The target is Mobile element protein, from Pseudomonadota; the stretch shown may be one domain of it: MDNATLIGIDLGKHTFHLHGQDSKGKAVFRKKLSRKQLIEFFSIFHACTIVMEACAGLHYMARKLATFGHMVNLISPQFVRPFVK
The binder is an antibody Fv, its VH and VL each numbered straight through from the first residue: VH: DVQLQESGPSLVKPSQTLSLTCSVTGDSVSDHFWSWIRKFPGNRLEYMGYVFLDGDTYYNPSLKSRISITRDTSKNQYYLDLNSVTTEDTATYYCANGIPEYWGQGTLVTVSA VL: DIVLTQSPATLSVTPGNSVSLSCRASQSVKQVLHWYQQKSHESPRLLIKYTSERLSGIPSRFRGRGRGTRFRLSINSVETEDFGMYFCQQSLSSPITFGGGTKLEIK

A model of the two together, with the target as the first chain:
Amino acid sequence: MDNATLIGIDLGKHTFHLHGQDSKGKAVFRKKLSRKQLIEFFSIFHACTIVMEACAGLHYMARKLATFGHMVNLISPQFVRPFVK
Amino acid sequence: DVQLQESGPSLVKPSQTLSLTCSVTGDSVSDHFWSWIRKFPGNRLEYMGYVFLDGDTYYNPSLKSRISITRDTSKNQYYLDLNSVTTEDTATYYCANGIPEYWGQGTLVTVSA
Amino acid sequence: DIVLTQSPATLSVTPGNSVSLSCRASQSVKQVLHWYQQKSHESPRLLIKYTSERLSGIPSRFRGRGRGTRFRLSINSVETEDFGMYFCQQSLSSPITFGGGTKLEIK
């Protein structure tokens, strides 16, 4: 997982689904984390690009993750699709 | 209320594997990040790596061919194995939680013939 | 690797006076810089994370500031319990690295 440079985050009902990719776009991990676990994961994970939904409940989370050094891109919910959902 | 305690040999011969145990109380090794950090003579600190709550690991690139961090959730312990040690691996070894916020007492390991 | 250079190596101070410890990074770490204290015969203790976030139980006389490549830890009105080693650490980029430390000692 340490070679991931881009992480897409999908919001599930009670969890966050992380999809990690390397610099070549190859999938390198998937994780299912609670809100607390998400914050902890990104508090130590090396700086990367995060792509997540632009909804009201996630603007605070995006700012939090940016304080950990990540580049957080918020995109329209209609353009964020879980690959296996 | 998290407590971490290192255990293992204080003396290891060159070329052997340094093996340490961290016993955790007050929290589960199935949660959080659990790391190993060492302090060399002369006050230089090195972050060796961590194991995440799902078993995935991060290793410092300078150590990645020699280091292994594992855990046993039934014993609430996690472990450091450092292969092929030299006298340059003499240090105080700490287990720690997260960034880290909580540190064990540390254990001095001397590598000597 | 990002190199963290702490200065001065040793800082002598009379209790009651204020001090400022410097940490300089070889390239930007944004605000992802942490400060630890280690007293004699003790384990390191995290004081401040992300430049300025004091951990619970850390006295308000400890303050961190900075951004990018230049960071400072201030200790207002140093107390006798504050003497020891201070280390900065970055976790923005792999590998995670520490500074060489500043020893705070009684003048």
Every structure and every binding outcome I describe here comes out of a computer model; none of it has been measured.

## Candidate 1: VH D56F + VL L92T

We begin with one substitution in each chain. VH D56, in CDR-H2, packs against the target's M1 and forms a salt bridge with its K31. VL L92, in CDR-L3, shares a backbone-to-backbone H-bond with A47 and packs on A47 and G69. D56F + L92T in the binder is expected to lower affinity for the target, by a clear margin, so the starting design remains the parent sequence. F56 now packs on M1 and D2, while T92 only grazes H46 and A47. A likely reason is that phenylalanine has no charge to offer K31, but the two substitutions arrive together and neither can be blamed alone.

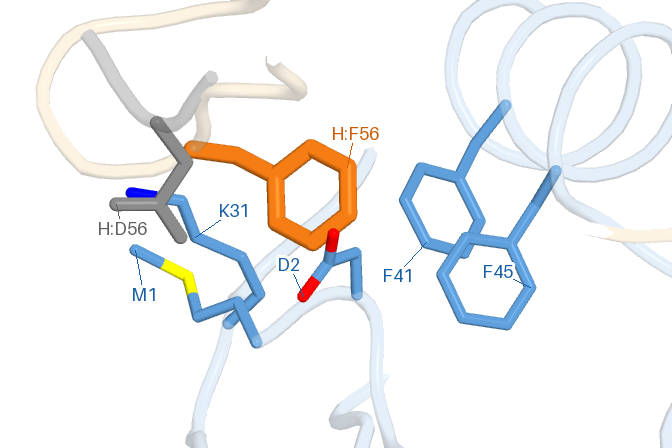
VH D56F, with the old side chain in gray, the new one in orange and the target's M1, D2, K31, F41 and F45 in blue. Dashes in these pictures mark polar contacts in a single prediction; the description keeps to bonds found in a majority of the models.

## Candidate 2: VH Y50L + VH D54E

Both substitutions sit in CDR-H2. In the parent sequence, VH Y50 packs on the target's I44, on the helix that runs from K36, and VH D54 makes a salt bridge with K31. In silico, Y50L + D54E should lower affinity for the target, and by a large amount. The parent sequence stands. The model does not settle on a convincing arrangement of this complex, so there are no new contacts to read. D54E keeps the negative charge, so charge alone doesn't account for the drop; the lost aromatic ring at position 50 may matter, though this pair can't prove it.

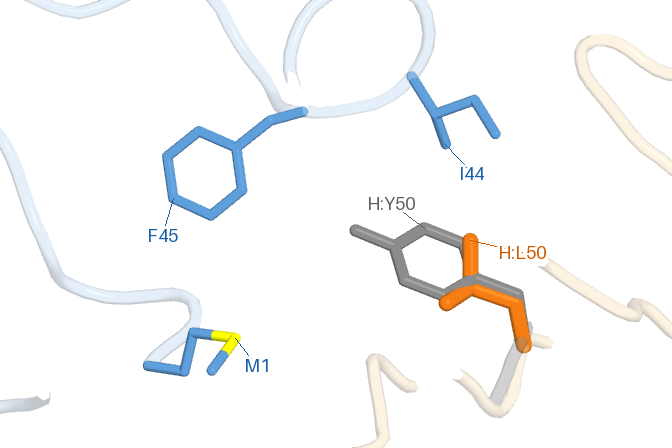
VH Y50L, drawn with the target's M1, I44 and F45.

## Candidate 3: VH I99T

Now a single substitution, in CDR-H3. VH I99 has no lasting contact with the target in the parent sequence. Record for I99T. Predicted outcome: gain of affinity, a plain one. T99 is carried forward into the new parent sequence. In the model it just brushes the target's I44, which is too little to explain the gain. Threonine is smaller and more polar than isoleucine, and that may suit a loop position with so little to pack against, but this is a guess.

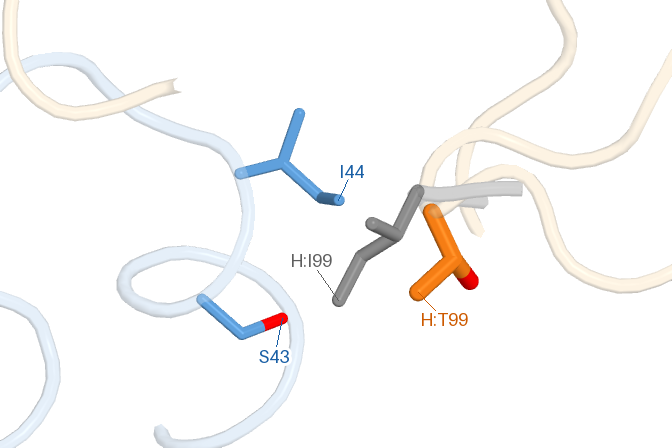
VH I99T, drawn with the target's S43 and I44.

## Candidate 4: VH F52V + VH L53Q + VH D56H

Three substitutions, all in CDR-H2. VH F52 packs on the target's K31, L33 and F41, where a strand meets a helix. VH L53 packs on Q37, and VH D56 has its M1 contact and its salt bridge with K31. What is modeled in this case is F52V + L53Q + D56H, and it appears to impair binding to the target severely. The parent sequence, with T99, stays. Again the model gives no interface we can trust, so the new side chains can't be placed. Together the changes remove a large ring and an acid facing K31, a plausible cause, but nothing here separates the three.

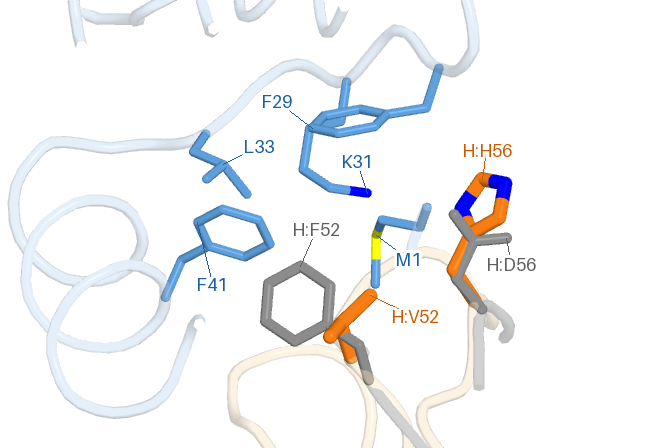
VH F52V and VH D56H, drawn with the target's M1, F29, K31, L33 and F41.

## Candidate 5: VH Y50L + VH D54A + VL V32F

Leucine at VH 50 returns in different company. VH Y50 now packs on the target's M1 and I44, and VH D54 holds its salt bridge with K31. VL V32, in CDR-L1, lightly touches F68 and G69. Y50L + D54A + V32F likely makes the binder, relative to the running best, a much looser binder, as the model sees it. The parent sequence is unchanged. Once more the predicted complex is too uncertain to give contacts. Alanine can't pair with K31, so a lost charge pair is one possible contributor among three changes.

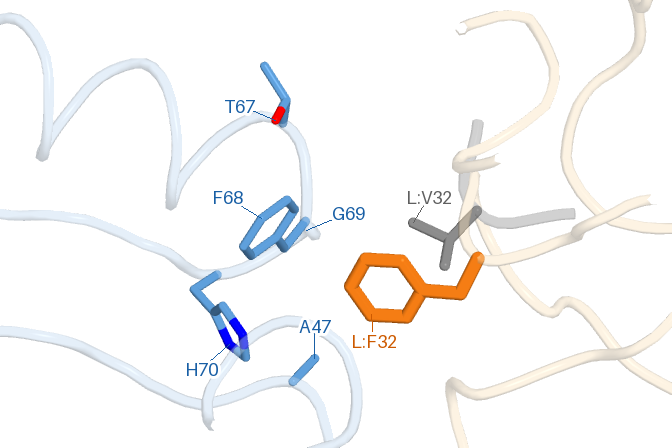
VL V32F, drawn with the target's A47, T67, F68, G69 and H70.

## Candidate 6: VH T99G + VL L92F

Here we have one substitution in each CDR3. VH T99 merely brushes the target's I44. VL L92 has its backbone H-bond with A47 and packs on A47 and G69. T99G + L92F in the binder is expected to leave affinity for the target about where it was. The parent sequence is kept. G99 still brushes I44, and F92 keeps every contact that leucine had. Phenylalanine is larger but just as greasy, which may be why it passes here; an opposing effect from T99G can't be excluded.

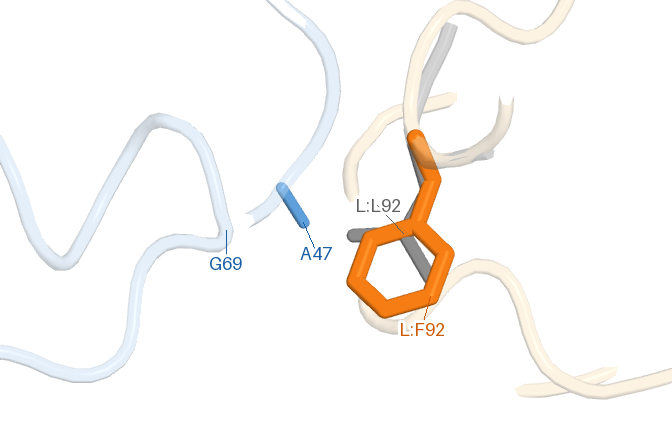
VL L92F, drawn with the target's A47 and G69.

## Candidate 7: VH F33Y + VH D54N

VH F33, in CDR-H1, packs on the target's E40, F41 and I44, all along one helix. VH D54 is the salt-bridge partner of K31. In silico, F33Y + D54N should lower affinity for the target by a wide margin, and the parent sequence stays. Y33 keeps all three packing contacts and adds an H-bond to the backbone of F41. N54, however, has no lasting contact, and VH F52 lets go of K31 and L33. Asparagine is about the size of aspartate but carries no charge, so the missing salt bridge is a reasonable suspect, though the pair is untested apart.

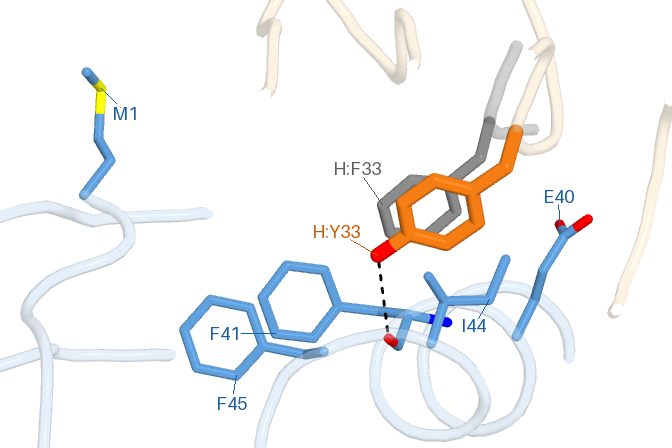
VH F33Y, drawn with the target's M1, E40, F41, I44 and F45.

## Candidate 8: VH E101D

This is a single substitution in CDR-H3. VH E101 makes no lasting contact with the target. Record for E101D. Predicted outcome: no real change in affinity. The parent sequence carries on as it is. D101 makes no lasting contact either. The acid stays an acid, only one carbon shorter, at a position away from the target, so a flat result is what we might expect.

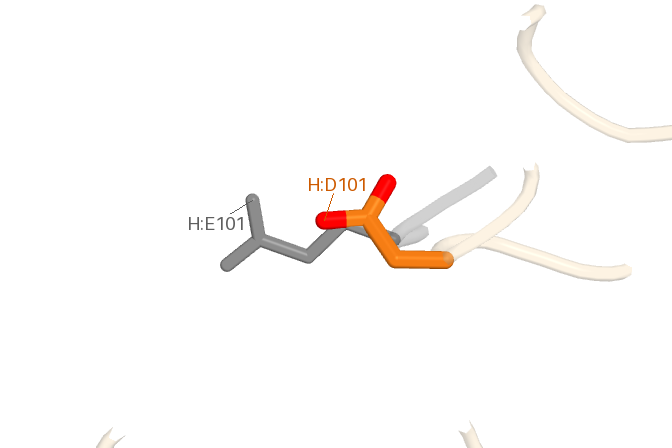
VH E101D, with no target residue close enough to be drawn.

## Candidate 9: VH D31L + VH Y58R + VL Y50R

Three loops change at once. VH D31, in CDR-H1, sits near the target's E40, acid beside acid. VH Y58, in CDR-H2, packs on D2. VL Y50, in CDR-L2, packs on F68. What is modeled in this case is D31L + Y58R + Y50R, and it appears to impair binding to the target badly. The parent sequence stays. Yet VH R58 gains a salt bridge with D2 and an H-bond to H46, and L31 lightly touches E40. VL R50 packs on T67 and F68 but lies near K64, where two positive charges should repel. That may be part of the cost, and the new salt bridge evidently doesn't cover it.

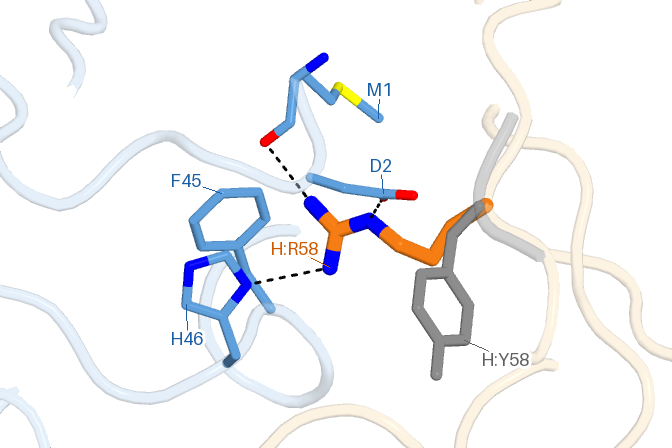
VH Y58R, drawn with the target's M1, D2, F45 and H46.

## Candidate 10: VH F33P + VL S94Q

We return to VH F33, which packs on the target's E40, F41 and I44. Its companion, VL S94 in CDR-L3, packs on H46. F33P + S94Q likely makes the binder, relative to the running best, a tighter binder, by a clear predicted step. Both substitutions are carried forward. P33 still packs on E40 and I44 but gives up F41. Q94 keeps H46 and adds an H-bond to the backbone of I44. Glutamine's longer polar side chain can reach what serine doesn't, which may help, but the proline could equally be responsible.

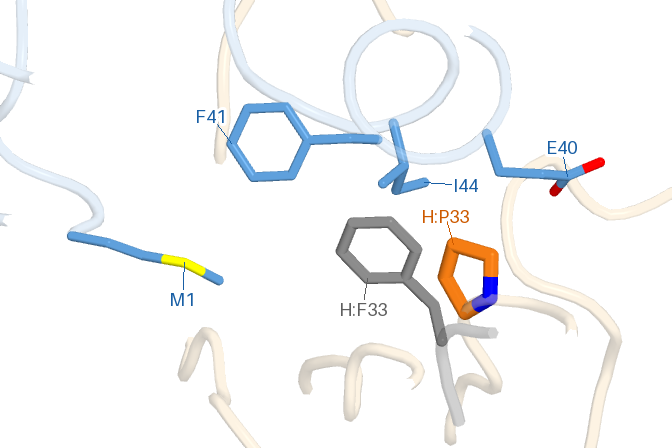
VH F33P, drawn with the target's M1, E40, F41 and I44.

## Candidate 11: VH Y50I

Here VH Y50 changes alone. In the parent sequence it packs on the target's M1 and I44. Y50I in the binder is expected to lower affinity for the target, and by a lot. The parent sequence holds. I50 still packs on I44 but loses M1. Around it, VH F52 loses K31 and L33, and VL K30 no longer packs on G69. Isoleucine is greasy but smaller and has no ring, so it probably fills this spot less well. With nothing else altered, the predicted loss belongs to this substitution.

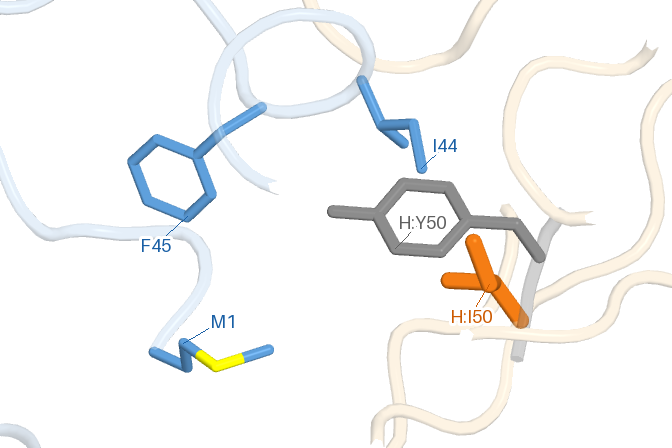
VH Y50I, drawn with the target's M1, I44 and F45.

## Candidate 12: VH H32S + VL L92K + VL Q94G

VH H32, in CDR-H1, H-bonds to the target's E40 and packs on it. VL L92 has its backbone H-bond with A47 and its packing on A47 and G69. VL Q94 H-bonds to the backbone of I44 and packs on H46. In silico, H32S + L92K + Q94G should lower affinity for the target steeply. The parent sequence stays. S32 only skims E40, G94 only skims H46, and K92 keeps A47 but not G69. Serine and glycine are simply smaller than what they replace, a likely source of the thinner contacts, though the three costs can't be separated.

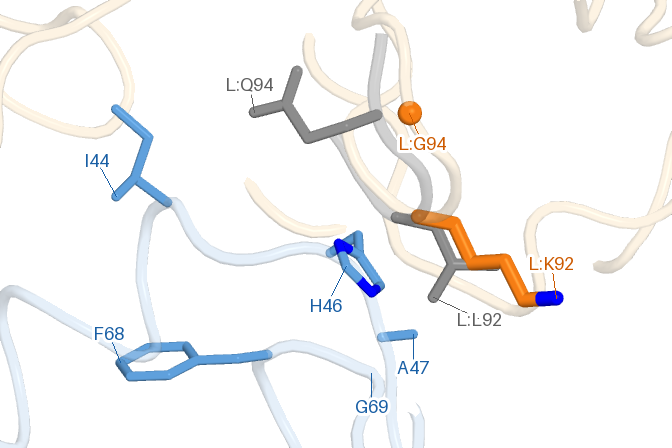
VL L92K and VL Q94G, drawn with the target's I44, H46, A47, F68 and G69.

## Candidate 13: VL Q31N + VL S93N + VL I96Q

All three substitutions are in VL. Q31, in CDR-L1, has no lasting contact in the current parent sequence. In CDR-L3, S93 lightly touches the target's H46 and I96 lightly touches I44. Record for Q31N + S93N + I96Q. Predicted outcome: gain of affinity, a plain one, and all three go into the new parent sequence. N31 now grazes T67, N93 grazes H46 and A47, and Q96 still grazes I44. Elsewhere, VH F52 picks up packing on E40. More polar side chains may suit this rim, but the contacts are slight and don't really explain the gain.

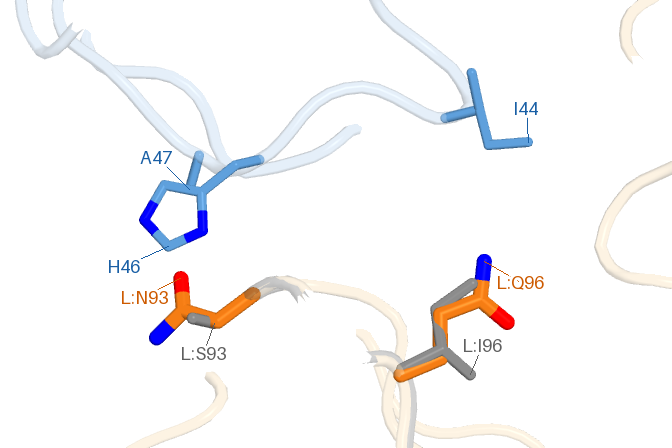
VL S93N and VL I96Q, drawn with the target's I44, H46 and A47.

## Candidate 14: VL L92F

L92F comes back, this time alone and in the updated parent sequence. VL L92 still has the backbone H-bond with A47 and packs on A47 and G69. What is modeled in this case is L92F, and it appears to impair binding to the target strongly. The parent sequence keeps its leucine. F92 retains the H-bond and the A47 contact but loses G69, and VH F52 loses E40. The bulkier ring may fit less well in this background. It came out level beside T99G earlier, so the verdict depends on context, and the contacts lost look small for so large a drop.

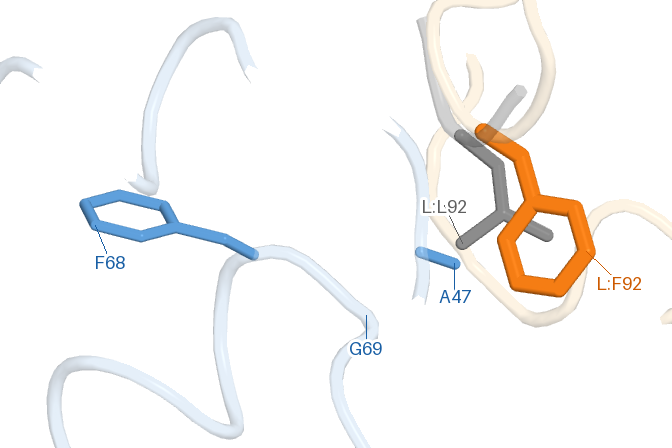
VL L92F, drawn with the target's A47, F68 and G69.

## Candidate 15: VH Y58R + VL L92R

Two arginines go in. VH Y58 packs on the target's D2, and VL L92 sits against A47 and G69 with its backbone H-bond. Y58R + L92R likely makes the binder, relative to the running best, a far looser binder in the model's view. The parent sequence stays. VH R58 packs on M1, D2 and F45, with a salt bridge to D2 and an H-bond to H46, and VH D31 gains a salt bridge with K36. Against that, R92 loses G69, VH D56 loses M1, and VL Q94 loses its H-bond to I44. A long charged side chain may suit the leucine's greasy spot poorly, but the pair is not separated.

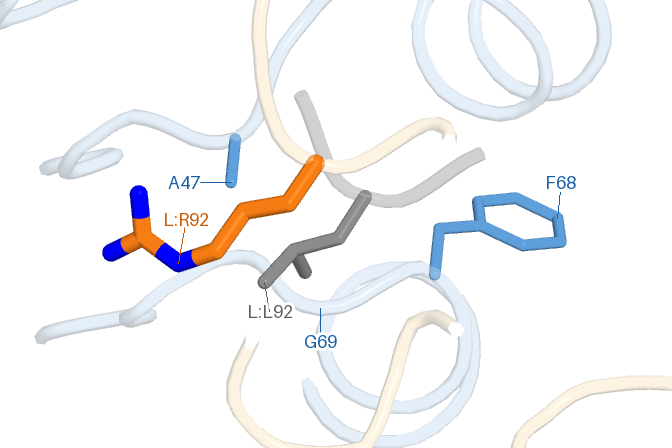
VL L92R, drawn with the target's A47, F68 and G69.

## Candidate 16: VH P33A + VL S91T

VH P33 packs on the target's E40 and I44. VL S91, in CDR-L3, has no lasting contact. P33A + S91T in the binder is expected to leave affinity for the target essentially intact, and the parent sequence is retained. A33 packs on I44 and makes a backbone H-bond to E40, while T91 still touches nothing for long. Alanine, unlike proline, has a backbone NH free to H-bond, which may offset the packing it gives up.

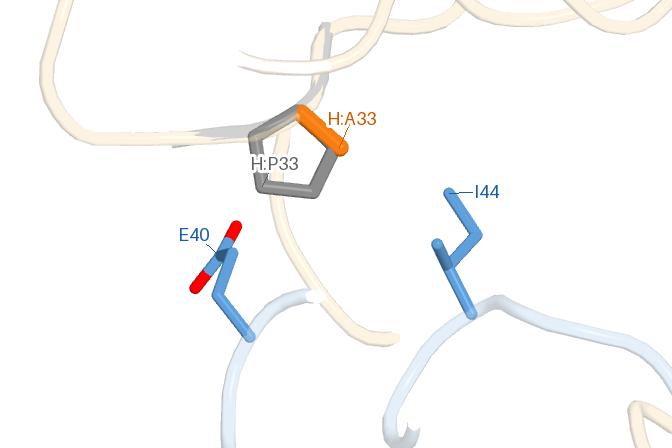
VH P33A, drawn with the target's E40 and I44.

## Candidate 17: VH D31Q + VH F52L

VH D31 lightly touches the target's K36 and E40. VH F52 packs on L33, E40 and F41. In silico, D31Q + F52L should lower affinity for the target by a large margin, so the parent sequence is unchanged. Q31 touches the same two residues as before. L52 keeps F41, gains M1, and loses L33 and E40. Leucine is smaller than phenylalanine and lacks the ring, so it may not span the same surface, though D31Q also gives up a charge near K36.

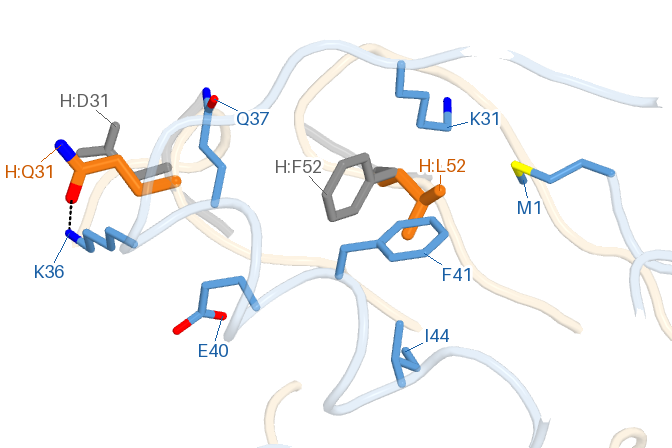
VH F52L and VH D31Q, drawn with the target's M1, K31, K36, Q37, E40, F41 and I44.

## Where the design ends up

The best design is therefore the parent sequence from candidate 13, with VH F33P + I99T and VL Q31N + S93N + S94Q + I96Q. It is predicted to bind far better than the starting design, and its modeled interface is a confident one: VH: DVQLQESGPSLVKPSQTLSLTCSVTGDSVSDHPWSWIRKFPGNRLEYMGYVFLDGDTYYNPSLKSRISITRDTSKNQYYLDLNSVTTEDTATYYCANGTPEYWGQGTLVTVSA VL: DIVLTQSPATLSVTPGNSVSLSCRASQSVKNVLHWYQQKSHESPRLLIKYTSERLSGIPSRFRGRGRGTRFRLSINSVETEDFGMYFCQQSLNQPQTFGGGTKLEIK

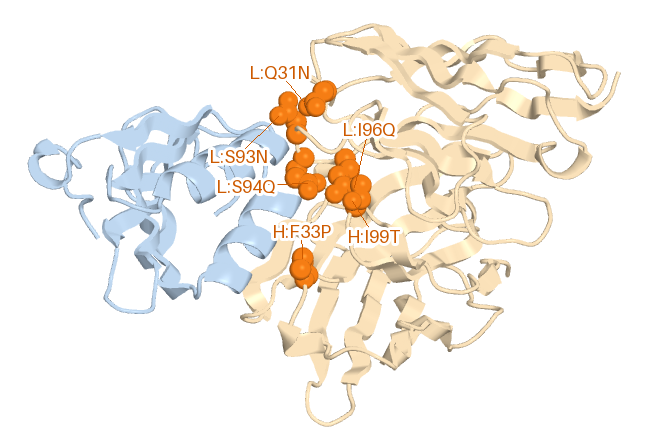
The whole final complex, with the target in pale blue, the binder in pale orange and the side chains that differ from the start as orange spheres.

## What this target wants from a binder

The predictions favor an aromatic CDR-H2. Tyrosine at VH 50, against the target's I44, has the clearest support, because isoleucine fails there even alone. Phenylalanine at VH 52, across L33, E40 and F41, looks similar, though its replacements were always tested in company. Acids at VH 54 and 56 face K31. Every design that changes either one is predicted to be worse, but never with that change isolated, and even glutamate at 54 sits in a failing pair.

At VL 92, leucine against A47 and G69 is the safest choice. Threonine, lysine and arginine all appear in weaker designs, and phenylalanine is level in one background and poor in another. VH H32 is worth keeping for E40, with the caution that its one replacement came with two others.

VH 33 doesn't need a large ring: proline and alanine come out about level. Small or polar side chains also seem welcome at VH 99 and along the VL rim at 31, 93, 94 and 96, though only I99T is tested alone.

What to avoid, on these predictions, is trading the CDR-H2 rings for smaller greasy side chains, or chasing new charge pairs for their own sake. Arginine at VH 58 finds D2 both times, and both designs are still predicted to bind far worse.